# An antibody Fv against ribosomal protein L30e

Our target is L30e, a protein of the 50S ribosomal subunit, here from an archaeon of the TACK group.

Target sequence: MPELDSEIWLARKTGRVEMGIKKVRRLLVTGNEKPKLVILATNIDEDTRAELEYLAKLSGVPVLLYEAGSLQLGRALHKPFFVSAVAILDQGESSILDIVREGGGKDSEQENSTRA

Starting Fv: VH: EVQLVESGGGLVQPGGSLRLSCAASGFTFSINSMNWVRQAPGKGLEWVGEIIPSPRSYTTHYAESVKGRFTISRDDSKNSLYLQMNSLKTEDTAVYYCARGYDFDFDAPYSLWGKAPWGQGTTVTVSS VL: DIVMTQTPLSLSVTPGQPASISCKSSQSVQYSDGSSALNWVLQKPGQSPQRLIYEESYRDSGVPDRFSGSGSGTDFTLKISRVEAEDVGVYYCMQDRTLRTFGQGTKLEIK

Predicted structure:
């Protein structure tokens, strides 16, 4: 998790992020600025997770399931409180969007191979 | 026990060069960003610059007052931070501290920026 | 580059009384999430500096709750509800939204 945690912090520090279930839902519903990525903590309420995953799918927004709980996600954002959902609007100097691409990369890896 | 020990300070003429070192121990140096901060005699704190570990390369940033003249580097195999100071001016006279910045292993819930201990400092005097 | 201006530069307080230090930034230091990248740092006599407060209002571990931070994107305040002898030193605000810059410092003394 240290590599992912550092990229989350760098995205906040140098880019733009929003945090909290209510803010993430609002971004996905209103559509004024589409997130580049949504991150969900592993202990997020299952109905909330299903809702946010569905809204992200409708908007074409990838979802990353953070492998730790909302306490650790809050710590990665340097917050002393729990954070269950994060929206990345601008990665800044981070490589967070590349990590998501690499993590989901069997289809991307096969596609890249056929292009070579 | 975390320790930071600066060295390399001294007396130098305007226009001269000097290289400061900071030896680190008691923490995982390679995943911490590191900072140089200086304090002129009888004056307040002034940030000099930082070096940030990243997955692919180090990123450095500098205060405008030193940009183009100072260079920060690090050697993670030696747990060492460096400050190369060129084209020194009398206003560069200060005690120079090294300090931890961001810790990218978040076993602790907070950034370490500005948290004790800093080094004891090394004195740079630029005068003719 | 963001200039940080502190007032007052010197403060003399009777033990047990409150103290307040202001810090103003020349530009907003807010993240998009609404938090401010504003820190308060104390340098006690003869010691290296130590951070008290980060992101405007969060106390570091071990910092007494008589210290509190507040503000908006450009105007910030550190309050000490009851000053104690151990609180003497120079207090700096420092922004880290864009590079890092310190205020001039506020020297706190006991009357």
């Amino acid at each position: 998790m240290p590599e992912l945690d550092s990229e989350i912090w760098l995205a906040r520090k140098t880019g733009r992020v929003e945090m909290g279930i209510k803010k993430v839902r609002r971004l996905l519903v209103t559509g004024n600025e589409k997130p580049k990525l949504v991150i969900l903590a592993t202990n997020i309420d299952e109905d909330t997770r299903a809702e946010l995953e569905y809204l992200a799918k409708l908007s074409g927004v990838p979802v990353l399931l953070y492998e730790a709980g909302s306490l650790q996600l809050g710590r990665a954002l340097h917050k002393p409180f729990f954070v269950s959902a994060v929206a990345i609007l601008d990665q800044g100097e981070s490589s967070i969007l590349d990590i998501v691409r690499e993590g989901g990369g069997k289809d991307s890896e096969q596609e890249n191979s056929t292009r070579a | 026990e975390v320790q930071l020990v600066e060295s390399g300070g001294g007396l130098v003429q305007p226009g001269g060069s000097l290289r400061l070192s900071c030896a680190a121990s008691g923490f995982t140096f390679s995943i911490n960003s590191m900072n140089w901060v200086r304090q002129a005699p009888g004056k307040g704190l002034e940030w000099v610059g930082e070096i940030i570990p990243s997955p692919r390369s180090y990123t450095t940033h500098y205060a405008e007052s030193v940009k183009g003249r100072f260079t920060i580097s690090r050697d993670d195999s030696k747990n060492s931070l460096y400050l190369q100071m060129n084209s020194l001016k009398t206003e560069d006279t200060a005690v120079y501290y090294c300090a931890r910045g961001y810790d990218f292993d978040f076993d602790a819930p907070y950034s370490l920026w500005g948290k004790a201990p800093w080094g004891q400092g090394t004195t740079v005097t630029v005068s003719s | 580059d963001i200039v940080m201006t502190q007032t007052p530069l010197s403060l003399s307080v009777t033990p047990g009384q409150p103290a307040s230090i202001s810090c103003k930034s020349s530009q907003s230091v807010q993240y998009s999430d609404g938090s401010s990248a504003l820190n308060w740092v104390l340098q006690k006599p003869g010691q290296s500096p130590q951070r008290l407060i980060y992101e405007e209002s969060y106390r570091d571990s071990g910092v007494p709750d008589r210290f509190s931070g507040s503000g908006s994107g450009t105007d910030f305040t550190l309050k000490i509800s009851r000053v104690e002898a151990e609180d003497v030193g120079v207090y700096y605000c420092m922004q880290d939204r864009t590079l890092r810059t310190f205020g001039q410092g506020t020297k706190l003394e006991i009357k």

The site includes a helix bearing Trp9, Arg12 and Lys13, a strand from Arg16 to Met19, a second helix around Arg75, the loop from His78 to Phe82, and the C-terminal tail. Binder residues carry HC or LC, for heavy or light chain, and are numbered sequentially along each. Residues without a prefix are the target's.

We compare each mutant with the baseline, the best design so far. Every structure and outcome here is a computed prediction, and none is a laboratory measurement.

## The heavy-chain loops and CDR-L1

We begin with HC W113Y, in CDR-H3, which is predicted to be very helpful. Neither tryptophan nor the smaller tyrosine holds a consistent contact with the target. Elsewhere, HC Ile31 comes to rest on Pro2, but that hardly explains so large a gain. This mutant becomes the baseline.

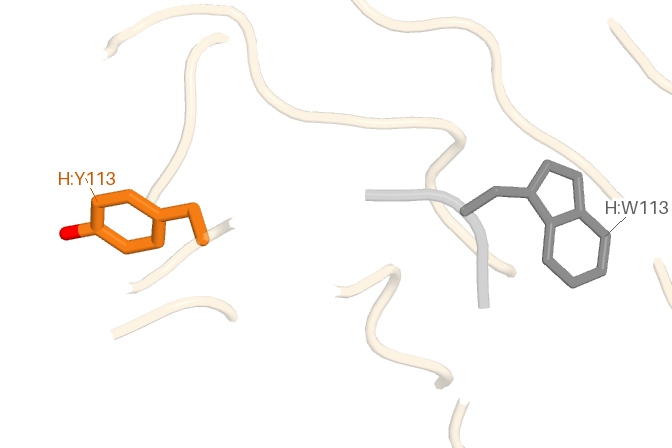
HC W113Y is shown with the old side chain gray and the new one orange; target residues, blue in other close-ups, are too distant to appear. Here and below, any dashes link polar atoms that lie close in one sampled model; the description keeps to bonds found in a majority of the models.

HC R56F, in CDR-H2, is predicted to be harmless, with no real gain. The arginine only grazes Ser95, Ile99 and Glu102, while phenylalanine lies against Ser95, Asp98 and Glu102. Such polar, largely acidic surroundings probably offer an aromatic ring little. We keep the baseline.

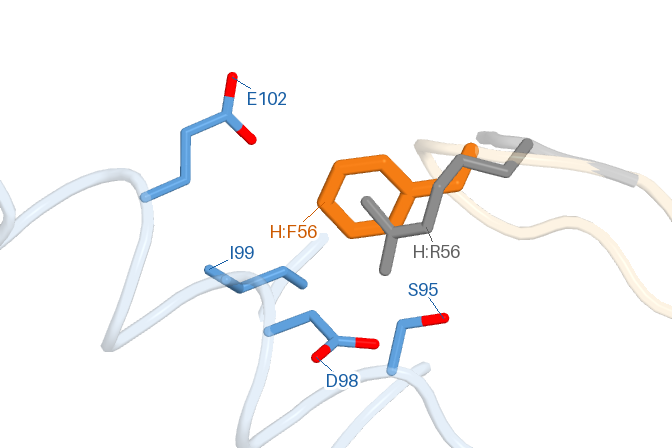
HC R56F is shown with target Ser95, Asp98, Ile99 and Glu102.

In CDR-L1, the pair LC Y31F/S35I is predicted to be harmful. Phenylalanine at LC 31 keeps the tyrosine's packing against Arg12 and Lys13. But LC Ser35 hydrogen-bonds to Arg12 and Lys79, and isoleucine merely brushes them. Depriving two charged groups of a polar partner may be the cost, although the substitutions are not tested separately.

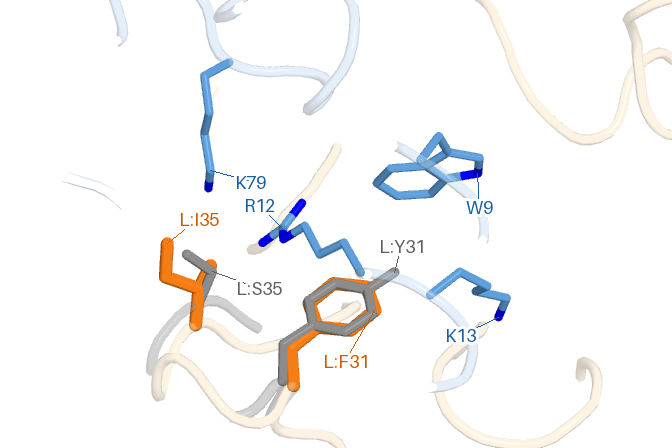
LC Y31F/S35I is shown with target Trp9, Arg12, Lys13 and Lys79.

Back in CDR-H2, HC I52F/R56F is predicted to be helpful. HC Ile52 touches Leu10, whereas its replacement meets Trp9. The pose shifts, and HC 56 leaves its marginal contacts to settle, as phenylalanine, against Ser6, Trp9 and Leu10. New hydrogen bonds join the HC Phe106 backbone to Arg75 and LC Tyr31 to Lys13, while packing on Pro2 and Glu3 is lost.

The two rings plausibly suit this hydrophobic face of the helix. Remember that HC R56F alone makes no difference, so the gain may come from HC I52F or from the combination. We carry both forward.

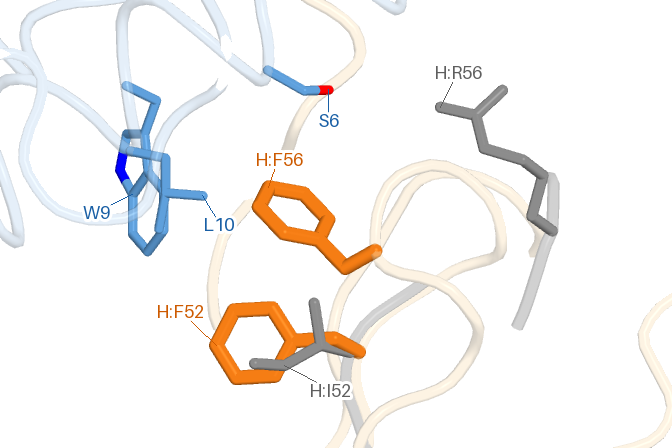
HC I52F/R56F is shown with target Ser6, Trp9 and Leu10.

## CDR-H3 and the two helices

HC F104Y is predicted to be very harmful. In the baseline, HC Phe104 rests against Trp9. With tyrosine, the complex has no reliable modelled arrangement, so we cannot read new contacts. The only addition is a hydroxyl, which suggests that this spot tolerates a polar ring tip poorly.

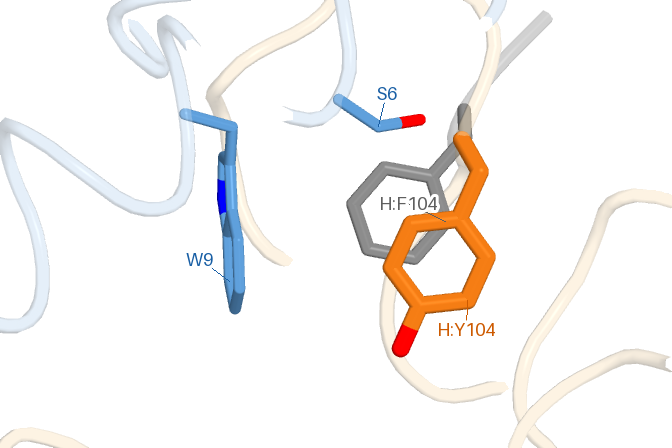
HC F104Y is overlaid on the baseline pose beside target Ser6 and Trp9.

For HC F104Y/D107G, the prediction is again very harmful. Here the tyrosine touches and hydrogen-bonds to Ser6, giving up the phenylalanine's contact with Trp9. Glycine removes the faint contacts of HC Asp107 with Gln72 and Arg75, and may loosen the loop. HC Phe52 and HC Phe56 also lose Trp9, so a new hydrogen bond seems poor compensation for the aromatic cluster.

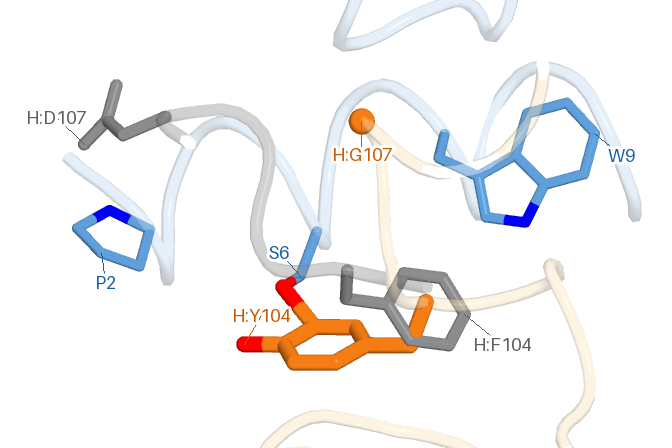
HC F104Y/D107G is shown with target Pro2, Ser6 and Trp9.

Changing both chains, with HC F106Y/LC Y31R, is predicted to be very harmful. HC Phe106 normally sits against Asp5, Arg75 and Ala76, spanning the two helices, while LC Tyr31 lies along Arg12 and Lys13. The mutant yields no dependable pose. Arginine beside two positive residues could be repelled, and the added hydroxyl could fit badly, but we cannot divide the blame.

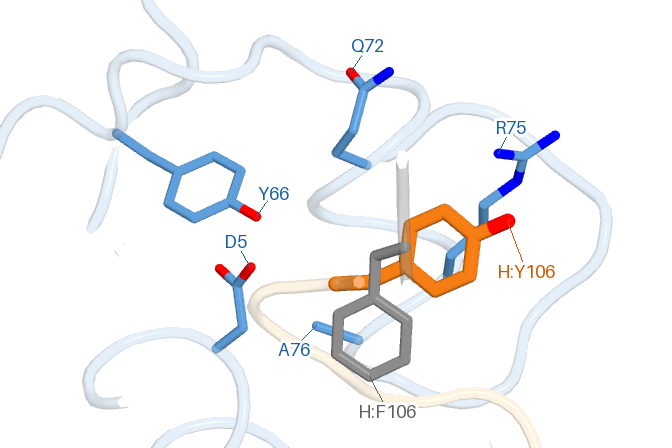
HC F106Y is overlaid on the baseline pose with target Asp5, Tyr66, Gln72, Arg75 and Ala76.

## Around Arg12 and Lys79

LC D33M/S35Q is predicted to be very harmful. LC Asp33 forms a salt bridge with Arg12 and touches Met19, whereas methionine finds no lasting partner. Glutamine at LC 35 preserves the serine's hydrogen bond to Lys79 and adds one to Arg12, yet nearby LC Ser32 lets go of Arg16 and Val17. The likely costs are the missing charge and the lost hold on the strand.

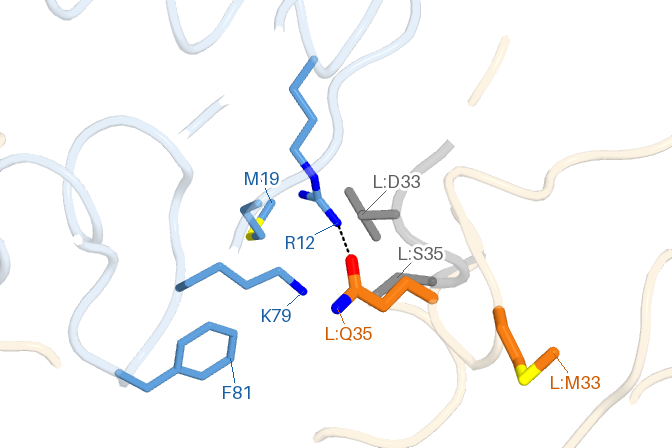
LC D33M/S35Q is shown with target Arg12, Met19, Lys79 and Phe81.

A charge reversal in CDR-L2, LC E55R, is also predicted to be very harmful. The glutamate makes salt bridges to both Arg12 and Lys79 and leans on His78. With arginine, no trustworthy pose emerges. Repulsion is the natural inference, since a positive side chain replaces the partner of two positive residues.

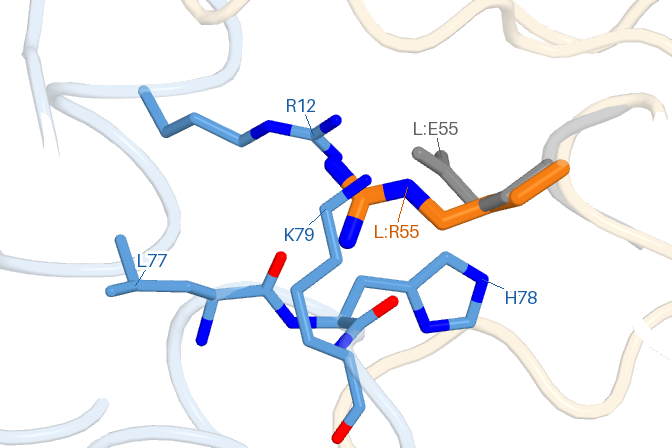
LC E55R is overlaid on the baseline pose with target Arg12, Leu77, His78 and Lys79.

## The heavy chain's side of the interface

In CDR-H3, HC F104M/Y110Q is predicted to be harmful. Methionine still reaches Trp9, as the phenylalanine does. HC Tyr110, however, covers Arg75 and Pro80, and glutamine only skims Arg75. Both substitutions exchange a flat ring for a flexible chain, and either could make the packing less snug.

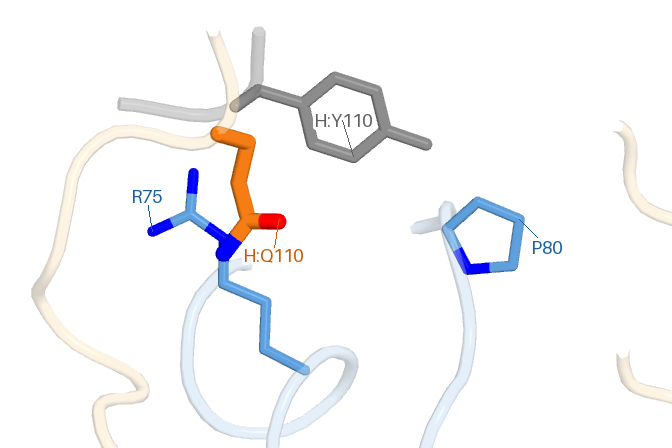
HC Y110Q is shown with target Arg75 and Pro80.

HC I31K/P55I, in CDR-H1 and CDR-H2, is predicted to be helpful. Neither residue at HC 31 has a stable target contact, and both residues at HC 55 scarcely reach Ser6. The differences lie elsewhere: HC Phe52 and HC Phe56 now meet Ala116 in the tail, and HC His61 hydrogen-bonds to its backbone, while HC Tyr110 leaves Arg75 and Pro80. Replacing proline may let the loop settle differently, but the direct contacts do not explain the gain. Both substitutions join the baseline.

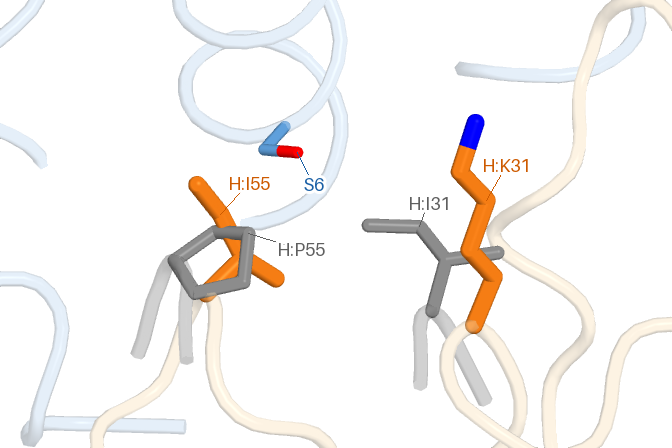
HC I31K/P55I is shown with target Ser6.

## From Arg12 across to Arg75 and its neighbouring loop

We turn to LC Y31Q/D33Q, which is predicted to be very harmful. At LC 31, a hydrogen bond to Arg12 replaces the tyrosine's packing and its bond to Lys13. At LC 33, glutamine keeps Met19 but cannot make the salt bridge to Arg12. The heavy chain's contacts with Ala116 disappear too. Neutral amides apparently cannot stand in for the ring and charge together.

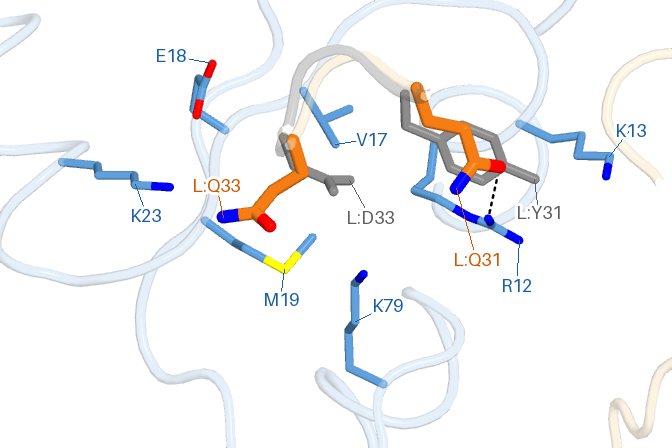
LC Y31Q/D33Q is shown with target residues including Arg12, Lys13, Met19 and Lys79.

The prediction for HC Y113W/LC E55S is harmful. In the current baseline, HC Tyr113 does reach the target, lying against Arg75 and hydrogen-bonding to its backbone. Tryptophan keeps only the packing. Serine at LC 55 loses both salt bridges and hardly reaches His78, although LC Asp33 picks up Lys79 and LC Ser35 picks up Arg12, perhaps softening the loss. Either substitution could contribute.

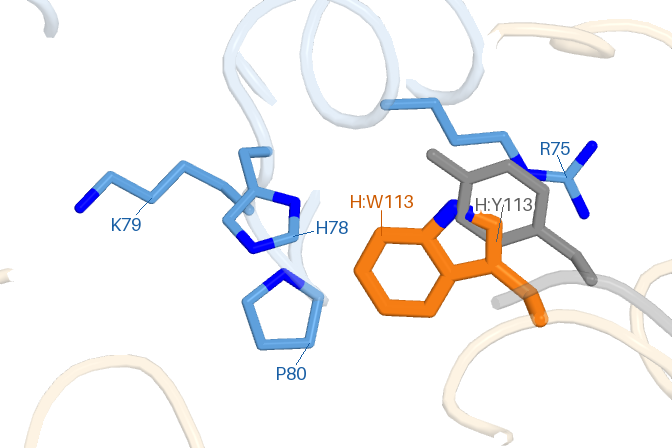
HC Y113W is shown with target Arg75, His78, Lys79 and Pro80.

LC Y58V, in CDR-L2, is predicted to be harmless, ranking about level with the baseline. Tyrosine rests on Pro80 and Phe81, and valine retains just Pro80. Elsewhere, the LC Asp33 backbone gains a hydrogen bond to Lys23. A smaller hydrophobic group seems sufficient here, but it brings no advantage, so the tyrosine stays.

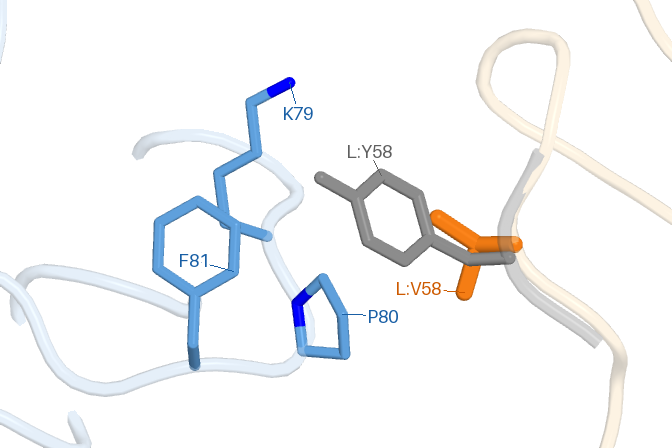
LC Y58V is shown with target Lys79, Pro80 and Phe81.

HC S57T/A108E, in CDR-H2 and CDR-H3, is predicted to be harmful. Threonine loses the serine's glancing contact with Thr114. Glutamate keeps the backbone hydrogen bond that alanine makes to Arg75, but forms no salt bridge. The Ala116 contacts vanish, which may account for the decline, though we cannot say which substitution is responsible.

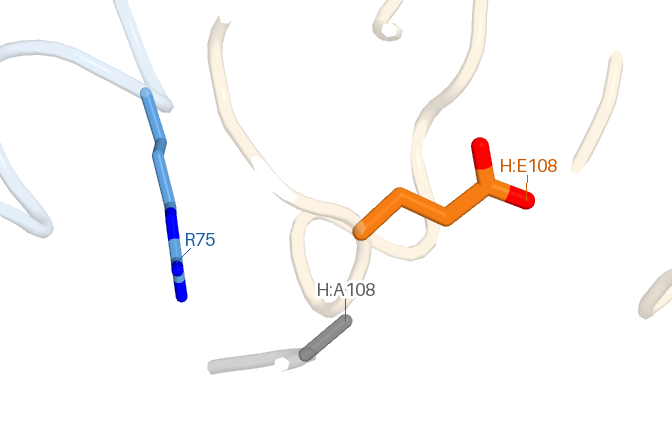
HC A108E is shown with target Arg75.

## The whole interface

The best design overall is HC I31K/I52F/P55I/R56F/W113Y, with the light chain unchanged. It is predicted to be far better than the start, and its interface is modelled with confidence.

Final Fv: VH: EVQLVESGGGLVQPGGSLRLSCAASGFTFSKNSMNWVRQAPGKGLEWVGEIFPSIFSYTTHYAESVKGRFTISRDDSKNSLYLQMNSLKTEDTAVYYCARGYDFDFDAPYSLYGKAPWGQGTTVTVSS VL: DIVMTQTPLSLSVTPGQPASISCKSSQSVQYSDGSSALNWVLQKPGQSPQRLIYEESYRDSGVPDRFSGSGSGTDFTLKISRVEAEDVGVYYCMQDRTLRTFGQGTKLEIK

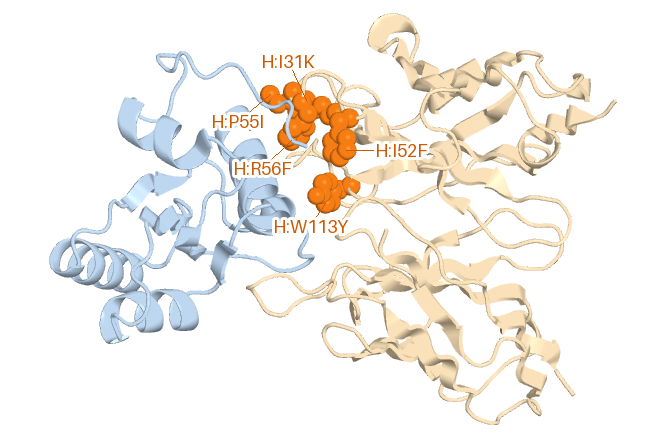
The final complex is shown with the target pale blue, the binder pale orange and the side chains that differ from the start as orange spheres.

So what does this target want? Around Trp9, the predictions favor aromatic packing from phenylalanines at HC 52, 56 and 104, alongside HC Tyr102. At Arg75, they favor HC Phe106 and HC Tyr113, which combine packing with hydrogen bonds involving the backbone.

Facing Arg12, Lys13 and Lys79, they favor acids at LC 33 and 55, tyrosine at LC 31 and a small polar residue at LC 35, though much of that evidence comes from paired substitutions. LC 58 is more forgiving, accepting tyrosine or valine.

The predictions argue against adding a hydroxyl at HC 104, trading the CDR-H3 rings for flexible chains, and neutralizing or reversing the light chain's two interface acids. In short, they favor rings on the hydrophobic helix face and negative charge against the basic patch beside it.